Biochemist: The target is phosphoribosylamine--glycine ligase from Pseudomonadota.

Target sequence: MKVLVIGSGGREHALAWRIGKSKRVSKVFVAPGNAGTAQDANLTNIAANGVAEWLAFAKEEKIDLTVVGPRRRWPPA

Starting antibody Fv, each chain numbered sequentially: VH: EVQLVQSGAEVKKPGESLKISCKGSGYGASELAIGWVRQMPGKGLEWMGIINPKDGGTRYSPSFQGQVTISADKSISTAYLQWSSLKASDTAMYYCARAYNVSGAFRFWGQGTLVTVSS VL: DIQMTQSPSSLSASVGDRVTITCRASQSVSKYLNWYQQKPGKAPKLLIYAASTLKSGVPSRFSGSGSGTDFTLTISSLQPEDFATYYCQQIYSTPSTFGQGTKVEVK

Predicted starting complex, target first:
């Protein structure tokens, strides 16, 4: 299962790190992420900032689950 | 699916102008960055520049700054590469490619436009 | 500008071989390193981004590694469709730059 976490803060890093520990998860991306997520070996930052960029990435990489922080909104499908 | 379709091959003489196009389709076509890459016959890939159609922000390689113009028409999801006066040394394959923003990988590529400039 | 130097410029290999291509940056590019495959008469195709992440749909025999200045693309067991030219690209700074390419030919 591929997971995309939207955000750039410590809360999103902690969430992404925890998601990456699940046996069902094969890859965790963070968009845009931060320096901490860039240094985490189990996380991959994607230079995507904005809804169009996030949707394009999710479609192209066949993301199974997208997680957004409490102050962000995922557009309807 | 995301697709980039480039305008057809061109045969030109030195001194003529040219504008080639790259039309995008699919999700985010009018919002995502488009870059241009030159490949001279038998040679490698050269990054020419990139445009963000959202704000028109454009970046050029120093080798191409002032030599070409990169532009976009967001309303028709189309990017352009333009010369005011072609030289024989402009003979090459020109690719457009899509990135999520001006700092992104080229995730999808057009089919290429062959430009031949000869007397 | 950051220069990208690939090694070797060309190599000959047989189906089933393990192929390794290296790319060296003139200064650190962190993990902002991509690999592309190009077959004759075709547009390049993204294989690997962020140094080691396979683009969706790319066969698992391809892998990327490295960070900073030294990067490697590996094909664990070369297939007939893998004979092509491979390019690295840094996207750490503007202008983005490509390596000169590595041609993988039939032995």
């Amino acid at each position: 299962m591929k997971v995309l976490v939207i955000g750039s803060g410590g809360r999103e890093h902690a969430l992404a790190w925890r998601i990456g520990k699940s046996k069902r998860v094969s890859k965790v991306f963070v968009a845009p992420g931060n320096a901490g997520t860039a240094q985490d070996a189990n996380l991959t930052n994607i230079a995507a900032n904005g809804v169009a960029e996030w949707l394009a990435f999710a479609k192209e990489e066949k993301i199974d689950l997208t997680v957004v922080g409490p102050r962000r909104r995922w557009p309807p499908a | 699916e995301v697709q980039l379709v480039q305008s057809g091959a061109e045969v030109k003489k030195p001194g003529e102008s040219l504008k080639i196009s790259c039309k995008g389709s699919g999700y985010g076509a009018s919002e995502l960055a488009i870059g241009w890459v030159r490949q001279m016959p038998g040679k490698g890939l050269e990054w020419m520049g990139i445009i963000n159609p959202k704000d028109g922000g454009t970046r050029y390689s120093p080798s191409f700054q002032g030599q070409v113009t990169i532009s976009a028409d967001k309303s028709i999801s189309t990017a352009y590469l333009q010369w005011s006066s072609l030289k024989a040394s402009d003979t090459a394959m020109y690719y457009c490619a899509r990135a999520y923003n001006v700092s992104g990988a080229f995730r999808f590529w057009g089919q290429g436009t062959l430009v031949t400039v000869s007397s | 500008d950051i220069q990208m130097t690939q090694s070797p410029s060309s190599l000959s290999a047989s189906v089933g071989d393990r192929v390794t291509i290296t790319c060296r940056a003139s200064q650190s590019v962190s993990k902002y390193l991509n690999w592309y495959q190009q077959k004759p008469g075709k547009a390049p195709k993204l294989l690997i981004y962020a140094a080691s992440t396979l683009k969706s749909g790319v066969p698992s025999r391809f892998s990327g590694s490295g960070s900073g200045t030294d990067f490697t693309l590996t094909i664990s067991s070369l297939q007939p469709e893998d004979f092509a030219t491979y390019y690295c690209q840094q996207i750490y700074s503007t202008p983005s730059t490509f390596g000169q390419g590595t041609k993988v030919e039939v032995k």

Structural biologist: All the structures and binding outcomes here are computed, not measured.

Biochemist: What does the mutant H:G28L/H:N52S do?

Structural biologist: It gives a predicted gain and becomes the incumbent. In CDR-H1, H:G28 only grazes target A52, whereas leucine rests on A52 and A56, a helical patch suited to a nonpolar side chain. Neither residue at H:52 makes steady contact. H:Y27 gains a hydrogen bond to target E60 and H:K54 reaches N49 and E53, while H:E31 loses its hold on A52 and H:Y100 on I46. Neither swap can take sole credit.

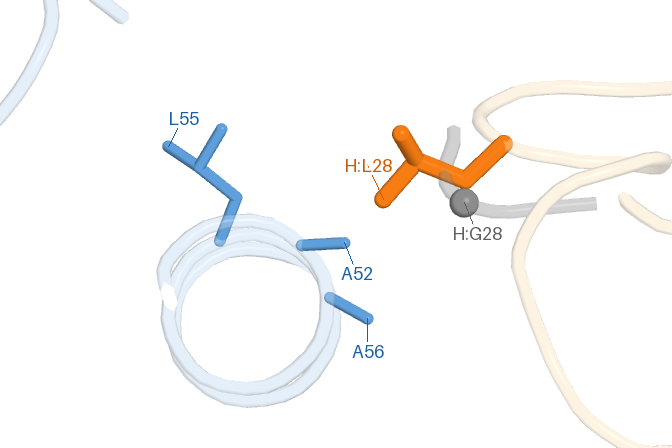
H:G28L beside target A52, L55 and A56, with the old side chain gray, the new one orange and target residues blue. These views use one predicted model apiece and draw its polar contacts as dashes; the description keeps to bonds found in a majority of the models.

Biochemist: And H:Y27F/H:Y100A?

Structural biologist: Predicted affinity decreases sharply, with no reliable docking. Both tyrosines in the incumbent hydrogen-bond to target E60, and H:Y100 in CDR-H3 also covers E53, A56 and F57. Removing both hydroxyls and that ring plausibly undermines the grip on the helix.

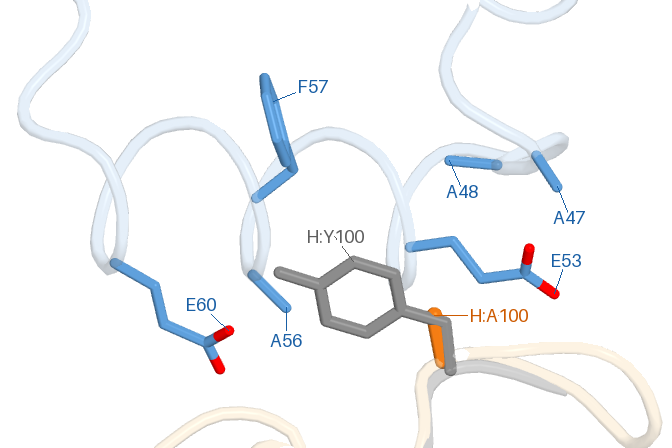
H:Y100A laid onto the earlier pose, near target E53, A56, F57 and E60.

Biochemist: How about H:E31F/L:Y49N?

Structural biologist: That is a large predicted loss, and the placement becomes uncertain. H:E31 only brushes target A52, but the framework residue L:Y49 lies against F29, I46 and F57 and hydrogen-bonds to E61. Asparagine is probably too small and polar for that hydrophobic cluster.

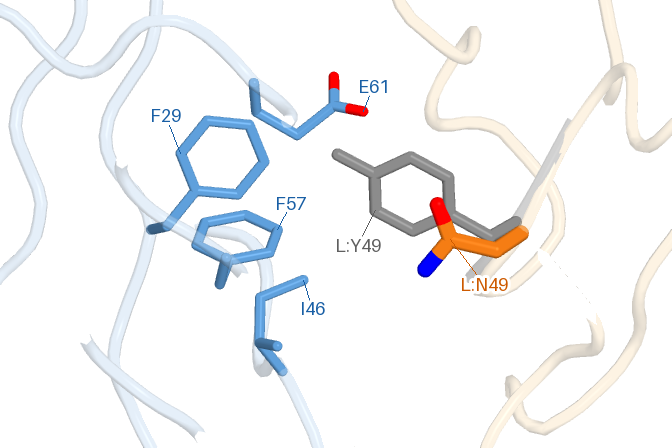
L:Y49N laid onto the earlier pose, with target F29, I46, F57 and E61.

Biochemist: What happens with H:K54S/H:S103D?

Structural biologist: It is expected to reduce affinity greatly, and no dependable pose emerges. H:K54 in CDR-H2 forms a salt bridge with target E53 and bonds to the N49 backbone, while H:S103 skims A47. Removing a positive charge and adding a negative one may suit this glutamate-rich surface poorly.

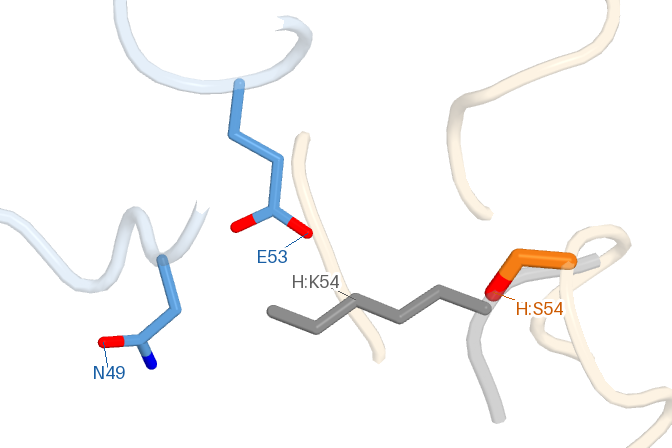
H:K54S beside target N49 and E53.

Biochemist: What about H:N101G/L:Y49R?

Structural biologist: Predicted affinity decreases steeply, leaving the binding mode unresolved. H:N101 hydrogen-bonds to target E53 and the A47 backbone, bridging helix and loop, and glycine has no side chain to do that. Arginine might pair with E61, but seems a poor substitute for a ring against F29 and F57.

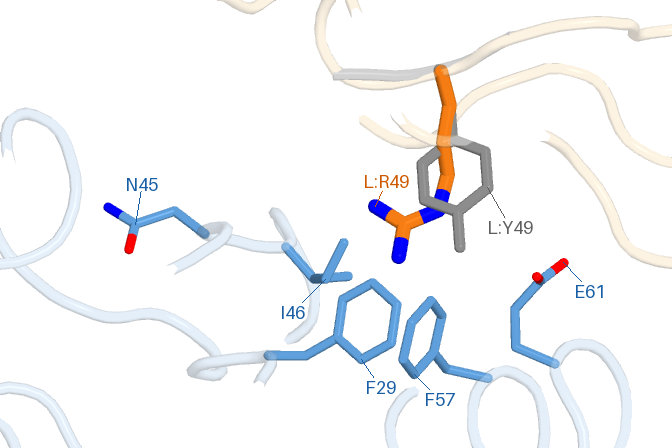
L:Y49R laid onto the earlier pose, among target F29, N45, I46, F57 and E61.

Biochemist: And the single swap H:V102I?

Structural biologist: Predicted affinity is essentially unchanged, so the incumbent stays. Neither side chain steadily touches the target, and H:L32 slips off target E53 at no apparent cost.

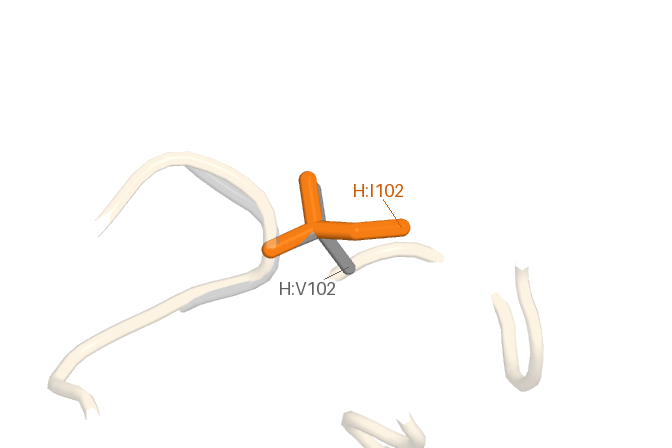
H:V102I, with no target residue close enough to draw.

Biochemist: How does L:Y32K/L:Y49D fare?

Structural biologist: It brings a large predicted loss, without a trustworthy complex. L:Y32 in CDR-L1 is only at the fringe of target A47. The likelier problem is aspartate, which puts a negative charge beside the hydrophobic cluster and E61.

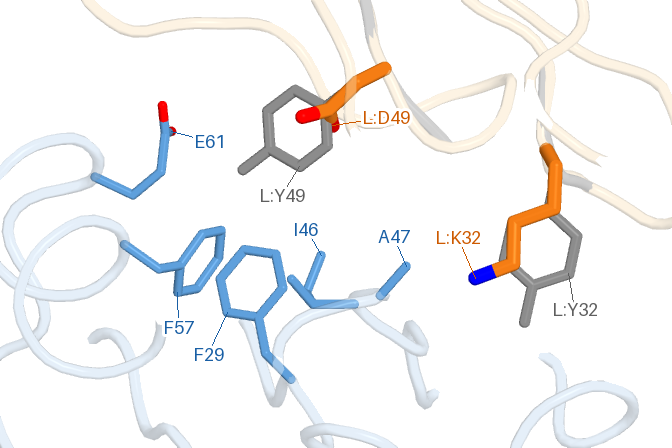
L:Y49D and L:Y32K laid onto the earlier pose, near target F29, I46, A47, F57 and E61.

Biochemist: What does H:G104T do?

Structural biologist: It is expected to enhance affinity, and it becomes the incumbent. Glycine makes no steady contact, whereas threonine settles against A47 in the target's loop. H:R107 also fits more snugly against E60 and E61. This swap stands alone, so it earns the credit, perhaps by filling a gap and steadying CDR-H3.

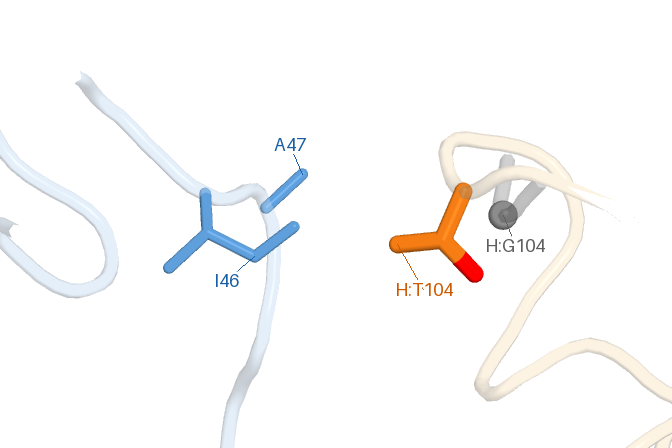
H:G104T beside target I46 and A47.

Biochemist: And H:T104V/L:Y49F?

Structural biologist: Predicted affinity decreases markedly, and the antibody cannot be placed with confidence. Both swaps roughly keep the shape but remove a hydroxyl. Phenylalanine cannot make the L:Y49 hydrogen bond to target E61, so a ring alone may not suffice, though valine beside A47 could also be responsible.

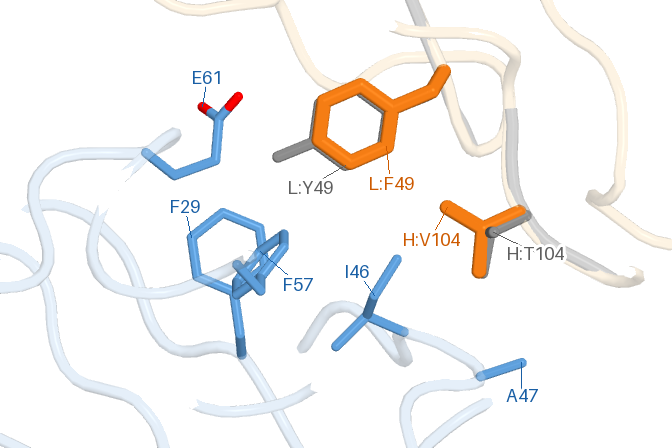
L:Y49F and H:T104V laid onto the earlier pose, with target F29, I46, A47, F57 and E61.

Biochemist: What comes of L:Y32A/L:I91T?

Structural biologist: A predicted gain, making this mutant the incumbent. Both side chains get smaller, in CDR-L1 and CDR-L3 respectively, but neither position steadily touches the target before or after. The contacts don't explain the result.

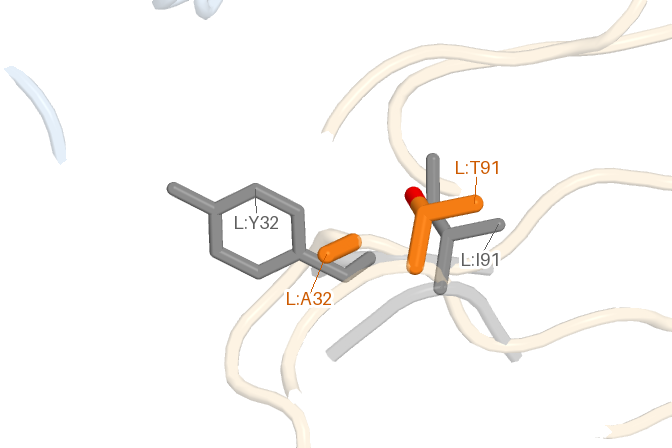
L:Y32A and L:I91T, with no target residue close enough to draw.

Biochemist: How about L:T53S?

Structural biologist: Predicted affinity holds about level, and the incumbent remains. Threonine in CDR-L2 leans on target F29, while serine only brushes K27, F29 and T44. The methyl group seems dispensable at this edge.

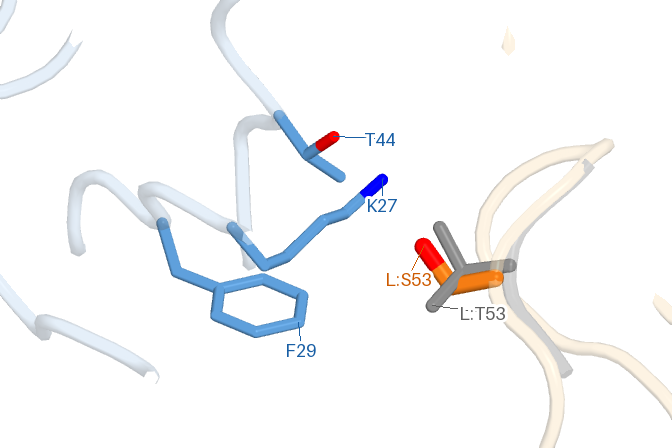
L:T53S near target K27, F29 and T44.

Biochemist: And H:L28H/L:Y49N?

Structural biologist: The predicted loss is large, with no credible docking. Histidine brings polarity to where leucine meets target A52 and A56. Still, L:Y49N gives this outcome with either partner swap, which points toward the missing tyrosine.

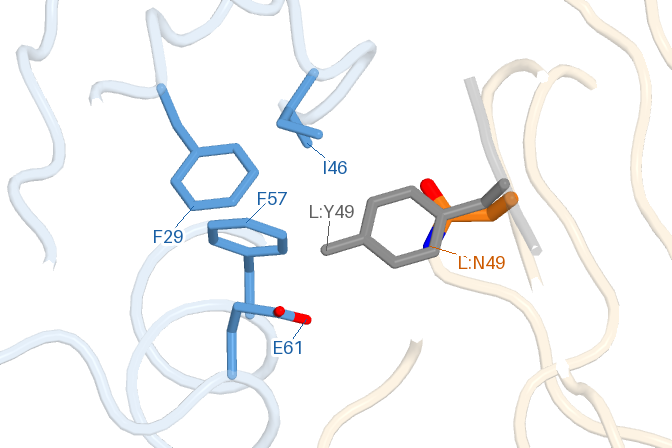
L:Y49N with target F29, I46, F57 and E61.

Biochemist: What does H:A105P change?

Structural biologist: Very little in predicted affinity, so it is not kept. Neither residue makes steady target contact. H:K54 loses its links to target N49 and E53, which suggests they are not essential and that H:S103D may matter in the earlier H:K54S/H:S103D result.

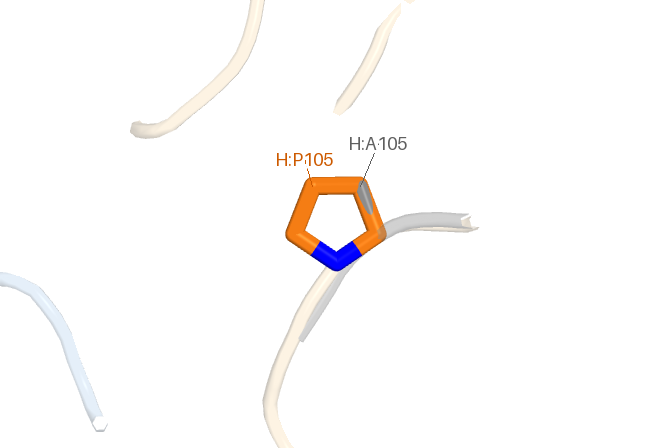
H:A105P, with no target residue close enough to draw.

Biochemist: What about L:Y49P/L:L54K?

Structural biologist: This mutant is expected to reduce affinity substantially. Proline keeps none of the tyrosine's contacts, and lysine loses the leucine's faint touch on target E61. H:R107 loosens against E60 and E61, and L:T53 shifts from F29 to T44. H:L28 picks up target L55, but that apparently cannot compensate.

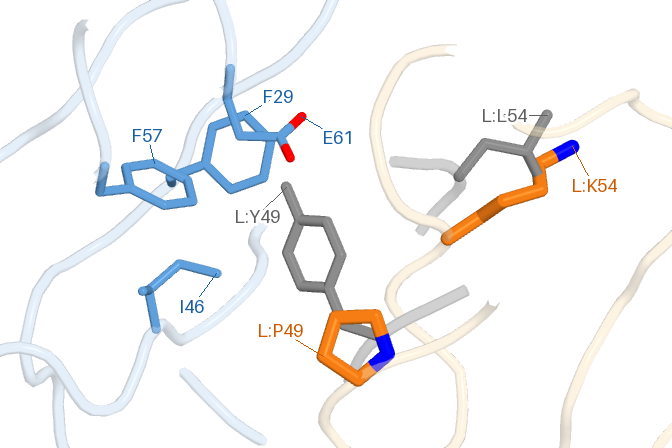
L:Y49P and L:L54K near target F29, I46, F57 and E61.

Biochemist: And H:L28G/L:T91I?

Structural biologist: Predicted affinity stays about the same, and the incumbent stands. Both swaps restore starting residues. Glycine gives up target A52 and A56, and L:91 remains out of contact. H:E31 regains A52 and L:T53 bonds to K27, while L:Y49 loses I46. The leucine therefore looks optional here, which cautions against crediting it with the first gain.

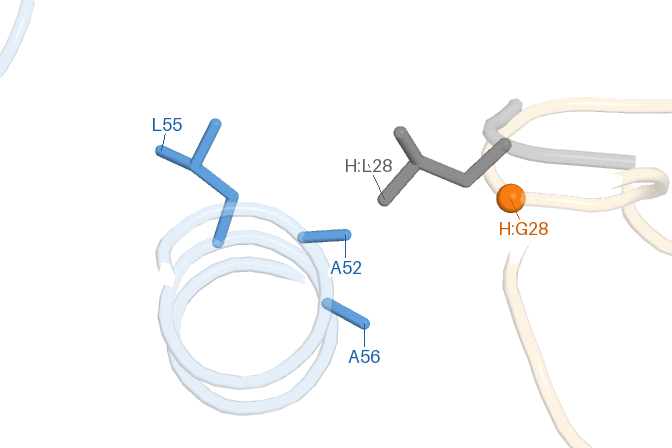
H:L28G beside target A52, L55 and A56.

Biochemist: How does H:Y100I/L:L54A do?

Structural biologist: Predicted affinity decreases, so it is set aside. Isoleucine still meets target E53 and F57, but loses A56 and E60, including the hydrogen bond, and H:L32 lets go of A52. L:54 just grazes E61 either way, so the tyrosine's reach and hydroxyl are probably what is missed.

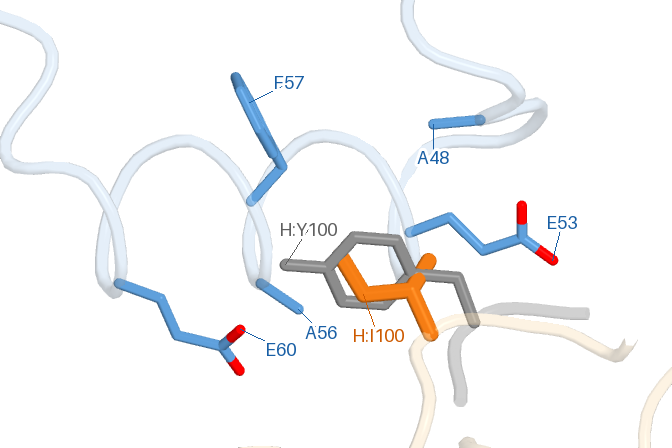
H:Y100I with target A48, E53, A56, F57 and E60.

Biochemist: Which design comes out best overall?

Structural biologist: The one carrying H:G28L/H:N52S/H:G104T/L:Y32A/L:I91T. It shows a large predicted gain over the start, and its interface is modelled with confidence.

Final sequences: VH: EVQLVQSGAEVKKPGESLKISCKGSGYLASELAIGWVRQMPGKGLEWMGIISPKDGGTRYSPSFQGQVTISADKSISTAYLQWSSLKASDTAMYYCARAYNVSTAFRFWGQGTLVTVSS VL: DIQMTQSPSSLSASVGDRVTITCRASQSVSKALNWYQQKPGKAPKLLIYAASTLKSGVPSRFSGSGSGTDFTLTISSLQPEDFATYYCQQTYSTPSTFGQGTKVEVK

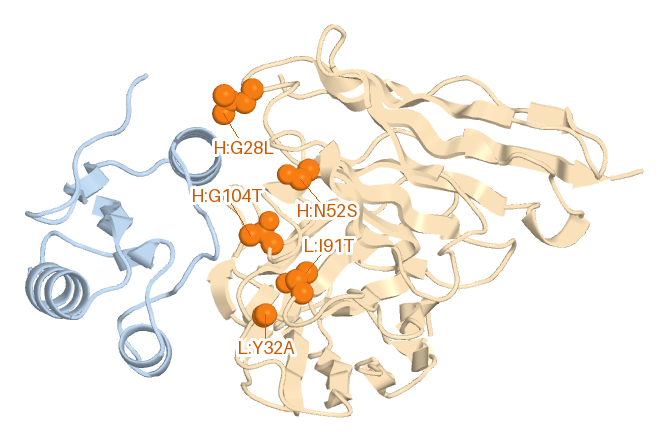
The final complex, target pale blue and binder pale orange, with side chains that differ from the start as orange spheres.

Biochemist: So what does this target want from a binder?

Structural biologist: The predictions favor tyrosines that combine a broad ring with a hydrogen bond to glutamate. L:Y49 covers target F29, I46 and F57 while bonding to E61, and H:Y100 and H:Y27 lie along the helix and bond to E60. Every mutant replacing one of them shows a predicted loss, although each carries a second swap.

Around them, the favored design meets the acidic helix with positive charge, H:R98 at E60 and H:R107 at E60 and E61. H:N101 supplies a short polar link between E53 and the A47 backbone, and threonine is preferred to glycine at H:104, beside A47. Edge positions such as L:53, H:102 and H:105 tolerate the swaps tried.

The predictions argue against shrinking those tyrosines, removing their hydroxyls or putting charge at L:49, and more tentatively against making the heavy-chain loops more negative near the target's glutamates.